The starting design is an 84-residue helical minibinder that sits against a putative anti-sigma factor antagonist from Ilumatobacter, or possibly one domain of that protein.

Target sequence: MREPSGQLDLEIVVRGEIGHPRAELRVAGEFDRLQVGRFDKAATALSEAIEQLTVDLSRTTIIDSAALGSLVRLRHALDRRGCTLRVVVATPFQETVLRVSGLFDFLGVEVGDRP

Starting binder: MDERFRERMERFLARLRERAEERFREGRLSERQLERIRERIARLGEASERPDSEEQRERFQERFMGDPDAFLEMLIERFRGEDR

Co-folded model of the target and the binder:
């Protein structure tokens, strides 16, 4: 029996014009070591047929090193397929973590203003 | 106050350096990867001395310092391909 250790909520939005498909993967809740498998599967499935994937972390409450590693692996995978990665953050903590980790430019991070 | 955070940060950074050097000795990192990782560890140490909010320090300690190997693996992956 597997015990739940946290909640990750993933919402997929497919957008874009004909011939320029894009997707947004909205991440909410706890994005940590126990949840990276779910994230990896969703992101991989989306990346096969799109030219840009946006990962929106603005509603993420927890993020750890395993989650950051998952985003890094995703960037490498998307580069091989010619798919652009954008990562959206909304809190000073999220921004600081990505900057001090050296990932801000690498992941194409944008600081969002969330209505 | 900040002294406990600094002590934990110093131990965290020391573990990152030690583990990175072990990977290099095992032939699992190139010299360029090791240098890039060392630079990032140094910049992390410098950033930790800035007057950040207490909340940011506590969240970083809670989420990252307890698993230095995972943080290092993320850094190794970040610099994969730097030898191209």
């Amino acid at each position: 029996m597997r015990e739940p250790s946290g909640q990750l909520d993933l919402e997929i939005v497919v957008r874009g014009e004909i011939g320029h498909p894009r997707a947004e993967l909205r991440v909410a809740g706890e994005f940590d070591r126990l949840q990276v498998g779910r994230f990896d599967k969703a992101a991989t499935a989306l990346s096969e047929a799109i030219e840009q994937l946006t990962v929106d972390l603005s509603r993420t409450t927890i993020i750890d090193s395993a989650a950051l590693g998952s985003l890094v692996r995703l960037r490498h995978a998307l580069d091989r397929r010619g798919c652009t990665l954008r990562v959206v953050v909304a809190t000073p903590f999220q921004e600081t973590v990505l900057r001090v980790s050296g990932l801000f430019d690498f992941l194409g991070v944008e600081v969002g203003d969330r209505p | 106050m900040d002294e406990r955070f600094r002590e934990r940060m110093e131990r965290f950074l020391a573990r990152l350096r030690e583990r990175a050097e072990e990977r290099f000795r095992e032939g699992r990192l190139s010299e360029r990867q090791l240098e890039r990782i060392r630079e990032r560890i140094a910049r992390l140490g410098e950033a930790s001395e800035r007057p950040d909010s207490e909340e940011q320090r506590e969240r970083f300690q809670e989420r990252f310092m307890g698993d230095p190997d995972a943080f290092l693996e993320m850094l190794i992956e970040r610099f994969r391909g730097e030898d191209r």

All structures here are computed, and every binding outcome is a prediction drawn from a modelled interface, not a measurement.

Binder helix 2 rests R40 on target G102 and L44 on target V100. Helix 3 sets F64 against target I63, D64, S65, L68 and V97. Helix 4 places F71 on target S65, M74 around target L68 and V72, and R78 on target L103 and F106. Each step makes substitutions in the template, meaning the best binder so far, and is compared with it.

## Step 1: R40K/R78N

Problem: In which direction is R40K/R78N predicted to shift affinity?

Solution: Sharply downward; affinity likely drops, and the template stays. Binder R40 rests on target G102, and binder R78 on target L103 and F106, but the variant cannot be placed reliably. Asparagine may be too short to replace arginine's long stem, although neither substitution is tested alone.

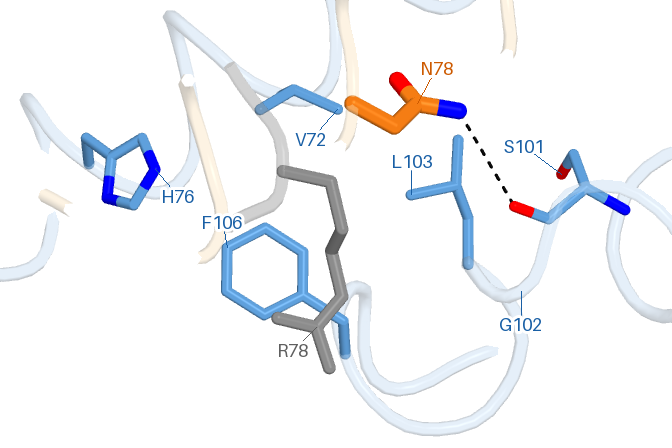
R78N is shown with the old side chain gray, the new one orange, and target residues including L103 and F106 blue. Here and below, any dashes link polar atoms that lie close in one sampled model; the text follows the consensus of the predictions, so the two can differ.

## Step 2: M74I

Problem: How does M74I, in helix 4, alter the modelled interaction?

Solution: It is greatly diminished, so the template stays. Binder M74 lies against target L68, G69, V72 and L103, whereas the isoleucine variant finds no dependable binding position. Both residues are hydrophobic, which suggests that this patch favors methionine's slender, flexible shape.

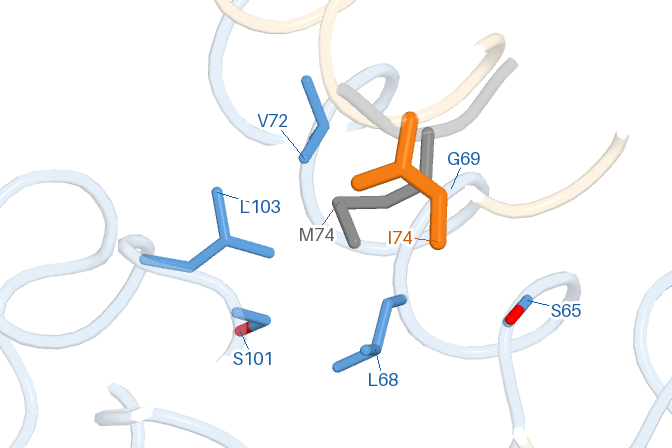
M74I is shown with target L68, G69, V72 and L103.

## Step 3: S48G/R50E

Problem: Is the target expected to be bound less tightly after S48G/R50E?

Solution: No, more tightly, and this becomes the template. Neither original helix 2 residue holds a lasting contact. Binder G48 still has none and E50 only grazes target V100, but neighboring binder P51 gains packing on target T96. The end of the helix may settle differently, though the credit cannot be divided between the substitutions.

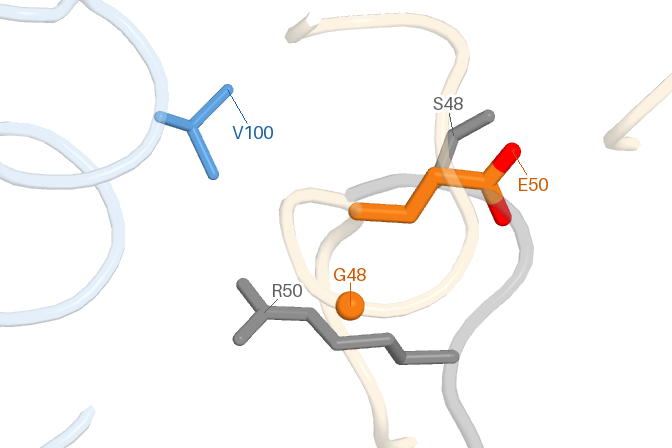
R50E and S48G are shown near target V100, with the old binder laid onto the new pose.

## Step 4: Q56R

Problem: How does predicted binding shift, if at all, with Q56R in helix 3?

Solution: It shifts far downward, and the template is kept. Binder Q56 packs against target T96 and hydrogen-bonds to it, while arginine contacts target P92 instead. The lost bond may contribute, and a charged side chain may suit this uncharged patch poorly.

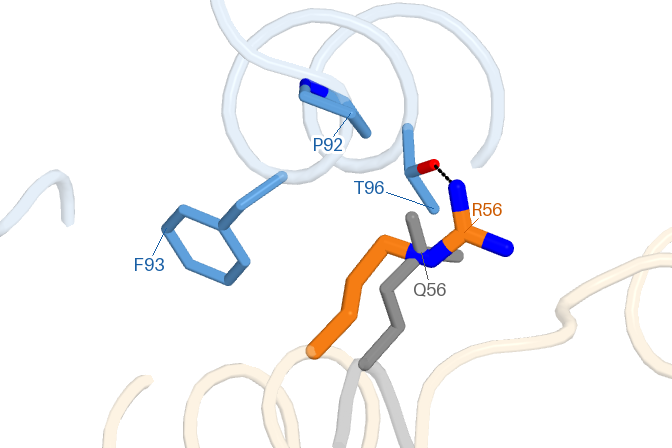
Q56R is shown with target P92, F93 and T96.

## Step 5: R59W/F64H/M74W

Problem: Which way is R59W/F64H/M74W predicted to move affinity?

Solution: Steeply downward, so it is set aside. In the template, binder R59 hydrogen-bonds to the backbone of target T61 and rests on target F93, while binder F64 and M74 flank target L68. The variant has no trustworthy placement. Added bulk at 59 and 74, or added polarity at 64, could each be responsible.

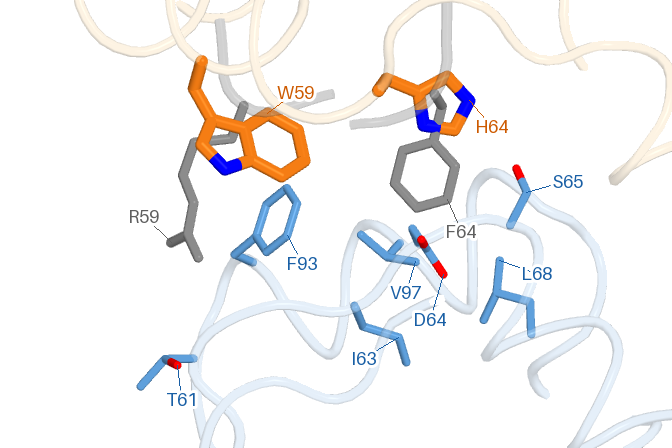
F64H and R59W are shown near target T61, L68, F93 and V97, with the variant laid onto the earlier design's pose.

## Step 6: R40Q

Problem: What does R40Q, in helix 2, do to the modelled interaction?

Solution: It leaves it about the same, and the template stays. Arginine's packing on target G102 gives way to glutamine's light touch on target S101 and G102, while binder M74 picks up target V72. The positive charge at 40 appears dispensable.

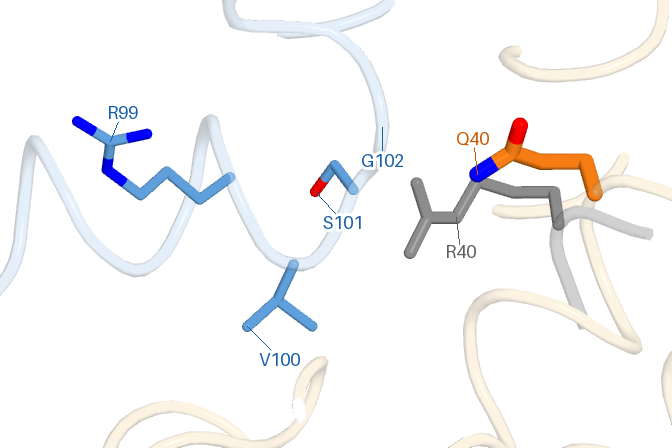
R40Q is shown with target V100, S101 and G102.

## Step 7: F64Y

Problem: Is the target predicted to be held less tightly after F64Y, in helix 3?

Solution: Yes, less tightly, so phenylalanine stays. Tyrosine keeps the packing on target D64, S65, L68 and V97 and adds a hydrogen bond to the backbone of target I63. That bond may not repay the cost of fitting a hydroxyl into a partly hydrophobic site.

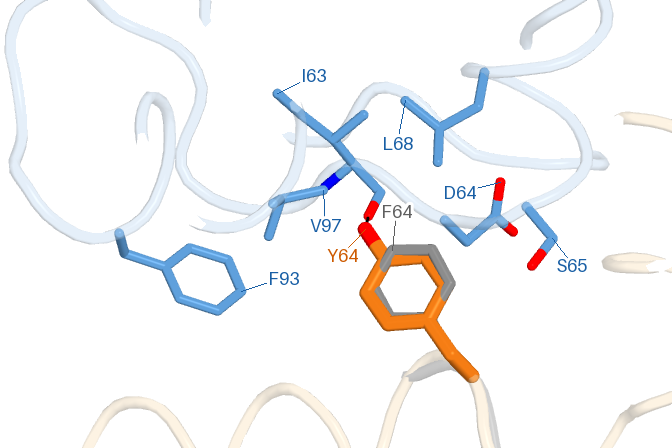
F64Y is shown with target I63, D64, S65, L68 and V97.

## Step 8: F64W/E77K/R80Q

Problem: Can you tell how computed binding shifts with F64W/E77K/R80Q?

Solution: It shifts far downward, and the template stands. Binder W64 keeps target D64 and V97 but loses target S65 and L68. In helix 4, K77 loses target V72 and brings positive charge close to target R73, while Q80 gives up a faint contact with target H76. Binder Q56 also leaves target T96. Poor ring fit and charge repulsion are both plausible causes.

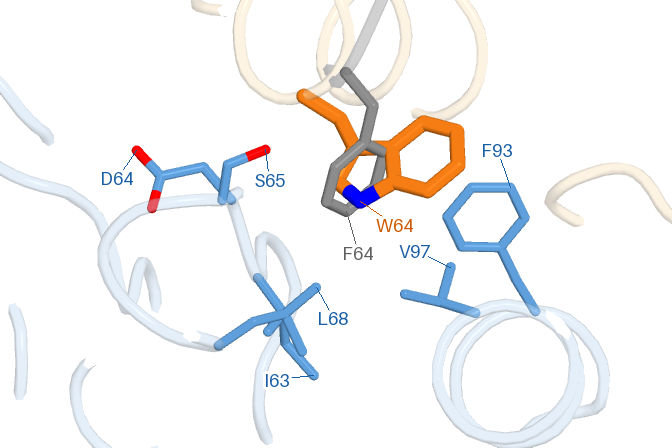
F64W is shown with target D64, S65, L68 and V97.

## Step 9: P51L

Problem: In which direction is P51L, in the loop after helix 2, predicted to shift affinity?

Solution: Upward; affinity likely rises, and this becomes the template. Proline lies on target T96 and V100, while leucine covers target T96 and F93. Binder A47, Q56 and F64 gain packing on target V100, F93 and I63, respectively. Better hydrophobic packing seems to outweigh the loss of hydrogen bonds from binder Q56 to target T96 and from binder R59 to target T61.

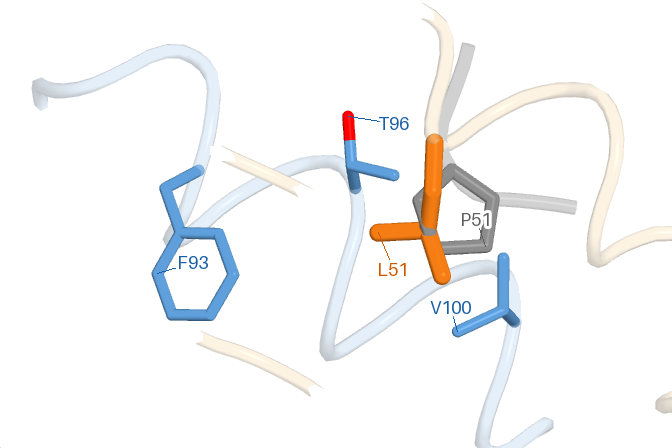
P51L is shown with target F93, T96 and V100.

## Step 10: L51R/E77I

Problem: How does L51R/E77I alter the modelled interaction?

Solution: It is greatly diminished, and the template is kept. Binder R51 abandons leucine's contacts with target F93 and T96, and binder L44 and A47 lose target V100. Binder I77 retains target V72 and R73 and a backbone hydrogen bond to target H76, but stops packing on that histidine. Either added charge at 51 or lost charge beside target R73 could matter.

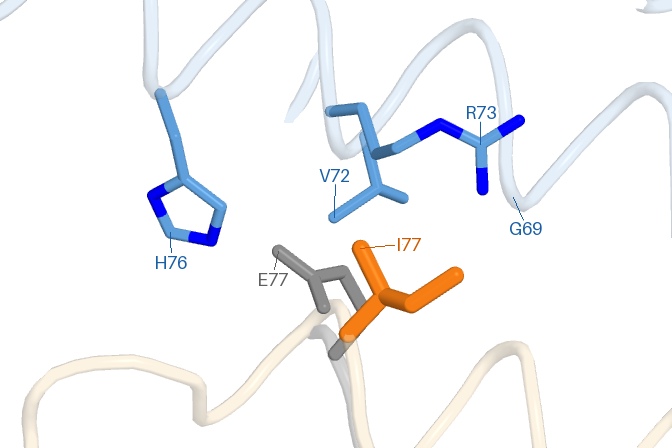
E77I is shown with target V72, R73 and H76.

## Step 11: R40D/A47F/F64L

Problem: Is a looser hold on the target expected after R40D/A47F/F64L?

Solution: Yes, much looser, so the template stays. Binder R40 lies on target S101 and G102, A47 on target V100, and F64 on the patch around target L68 and V97. The variant yields no reliable complex. Phenylalanine may crowd the space alanine fills, but the combination prevents a verdict on any one substitution.

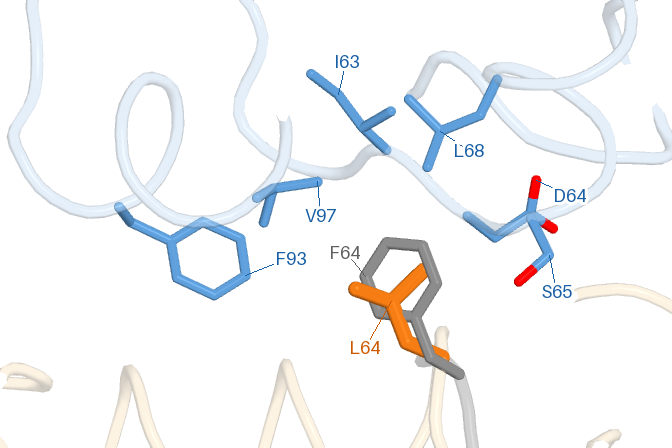
F64L is shown with target I63, L68 and V97.

## Step 12: R40L/R78V

Problem: How does predicted binding shift, if at all, with R40L/R78V?

Solution: It falls a long way, and the variant is set aside. Binder L40 loses target S101 and G102. Binder V78 keeps target F106 but trades target L103 for V72, and binder E77 stops packing on target H76. Shorter side chains may lack the reach of the arginines, though their effects are not separated.

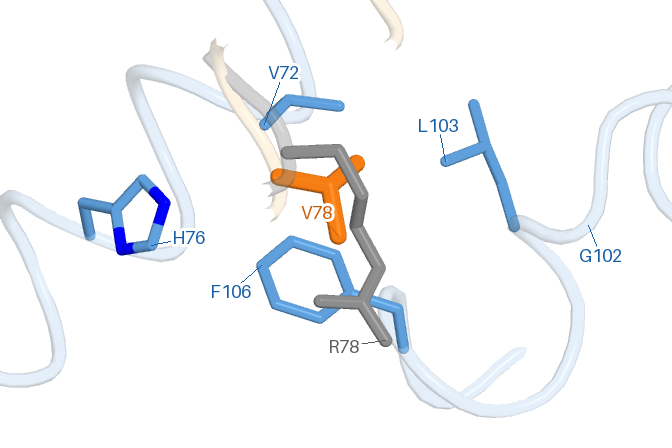
R78V is shown with target V72, L103 and F106.

## Step 13: F71Y

Problem: Which way is F71Y, in helix 4, predicted to move affinity?

Solution: Sharply downward, so phenylalanine stays. Binder F71 touches target S65 and S101, whereas tyrosine keeps only S65, and binder F64 loses target I63. The hydroxyl gains no hydrogen bond to the target and may displace a closely fitted ring.

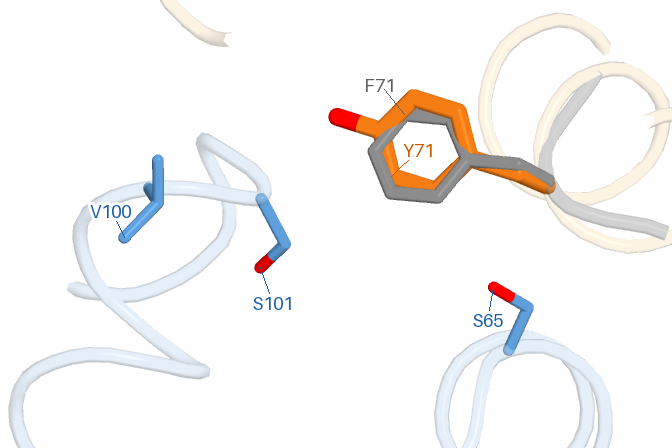
F71Y is shown with target S65, V100 and S101.

## Step 14: Q56E/F71M

Problem: What does Q56E/F71M do to the modelled interaction?

Solution: It weakens it greatly, and the template stands. Binder E56 still rests on target F93, but M71 loses target S101 and only brushes target S65. Binder L51 loses target T96, and binder F64 loses target I63. The contacts suggest that the missing ring matters, although the new charge at 56 may also contribute.

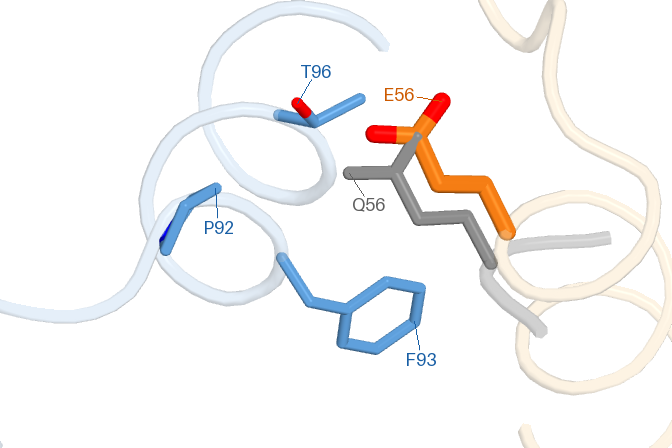
Q56E is shown with target P92, F93 and T96.

## Step 15: R40F/R78K

Problem: Is the target expected to be bound less tightly after R40F/R78K?

Solution: Yes, far less tightly, and the template is kept. Binder F40 retains target S101 but loses target G102, and binder A47 loses target V100. Yet binder K78 preserves packing on target L103 and F106 and adds a hydrogen bond to the backbone of target G102. The contacts do not explain so large a drop.

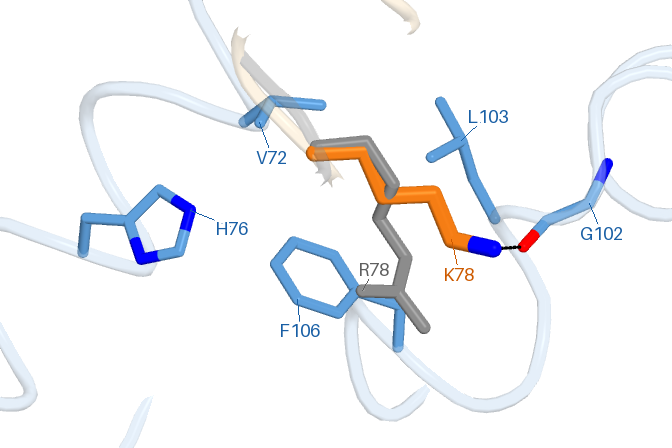
R78K is shown with target G102, L103 and F106.

## Step 16: L13R/R43D/F64I

Problem: Can you tell how computed binding shifts with L13R/R43D/F64I?

Solution: It shifts upward, and this becomes the template. Binder positions 13 (helix 1) and 43 (helix 2) have no lasting target contact before or after. Binder I64 keeps target D64, L68 and V97, gives up packing on target I63 and S65, and hydrogen-bonds to S65 through its backbone. Binder L51 reaches target V100, and binder Q56 and R59 regain their hydrogen bonds to target T96 and T61. Compact isoleucine may let helix 3 seat better, but the other substitutions could help indirectly.

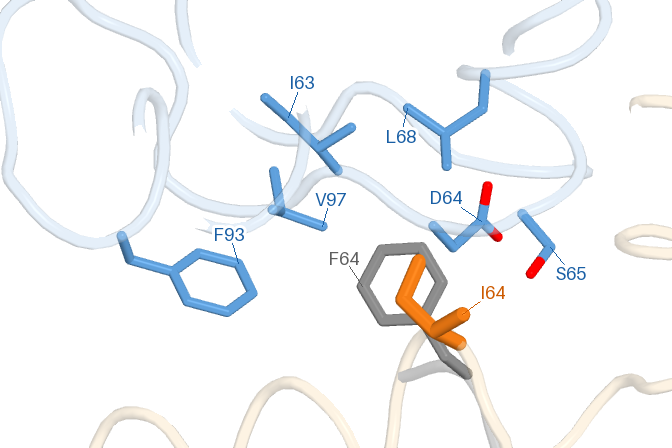
F64I is shown with target D64, S65, L68 and V97.

## What this target wants

The best design carries L13R/R43D/S48G/R50E/P51L/F64I. It is predicted to bind far better than the start, with a confidently modelled interface.

Final binder: MDERFRERMERFRARLRERAEERFREGRLSERQLERIRERIADLGEAGEELDSEEQRERFQERIMGDPDAFLEMLIERFRGEDR

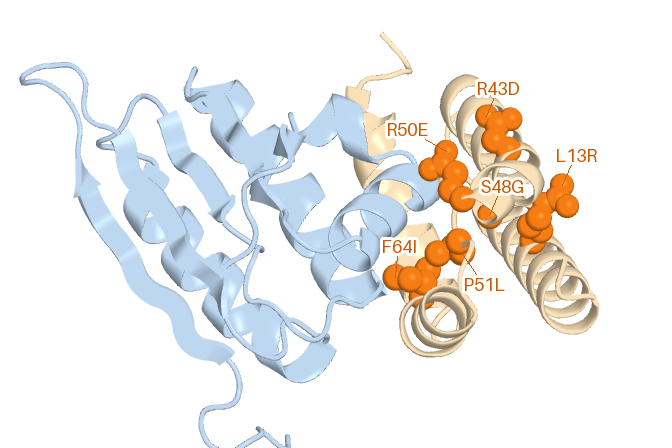
The whole final complex is shown with the target pale blue, the binder pale orange, and side chains that differ from the start as orange spheres.

The predictions favor a hydrophobic center with particular shapes. Binder 64 does best as isoleucine against target L68 and V97, though isoleucine appears only alongside other substitutions. Binder 74 favors methionine across target L68, G69, V72 and L103, and binder 71 favors phenylalanine against target S65 and S101. Binder 51 favors leucine beside target T96, with binder L44, A47 and F60 helping to cover target V100.

Around this center, the predictions favor keeping neutral binder Q56 by target F93 and T96, and the best design retains binder R59 by target T61, E77 by target R73, and long-stemmed R78 over target L103 and F106. The evidence for those last three comes only from combined substitutions. Binder 40 accepts arginine or glutamine.

The clearest substitutions to avoid are tyrosine at binder 64 or 71, isoleucine at 74 and arginine at 56. Tryptophan at 64 and positive charge at 51 or 77 are also suspect. On this target, an added hydrogen bond does not guarantee better predicted binding, and well-fitted packing appears to count for more.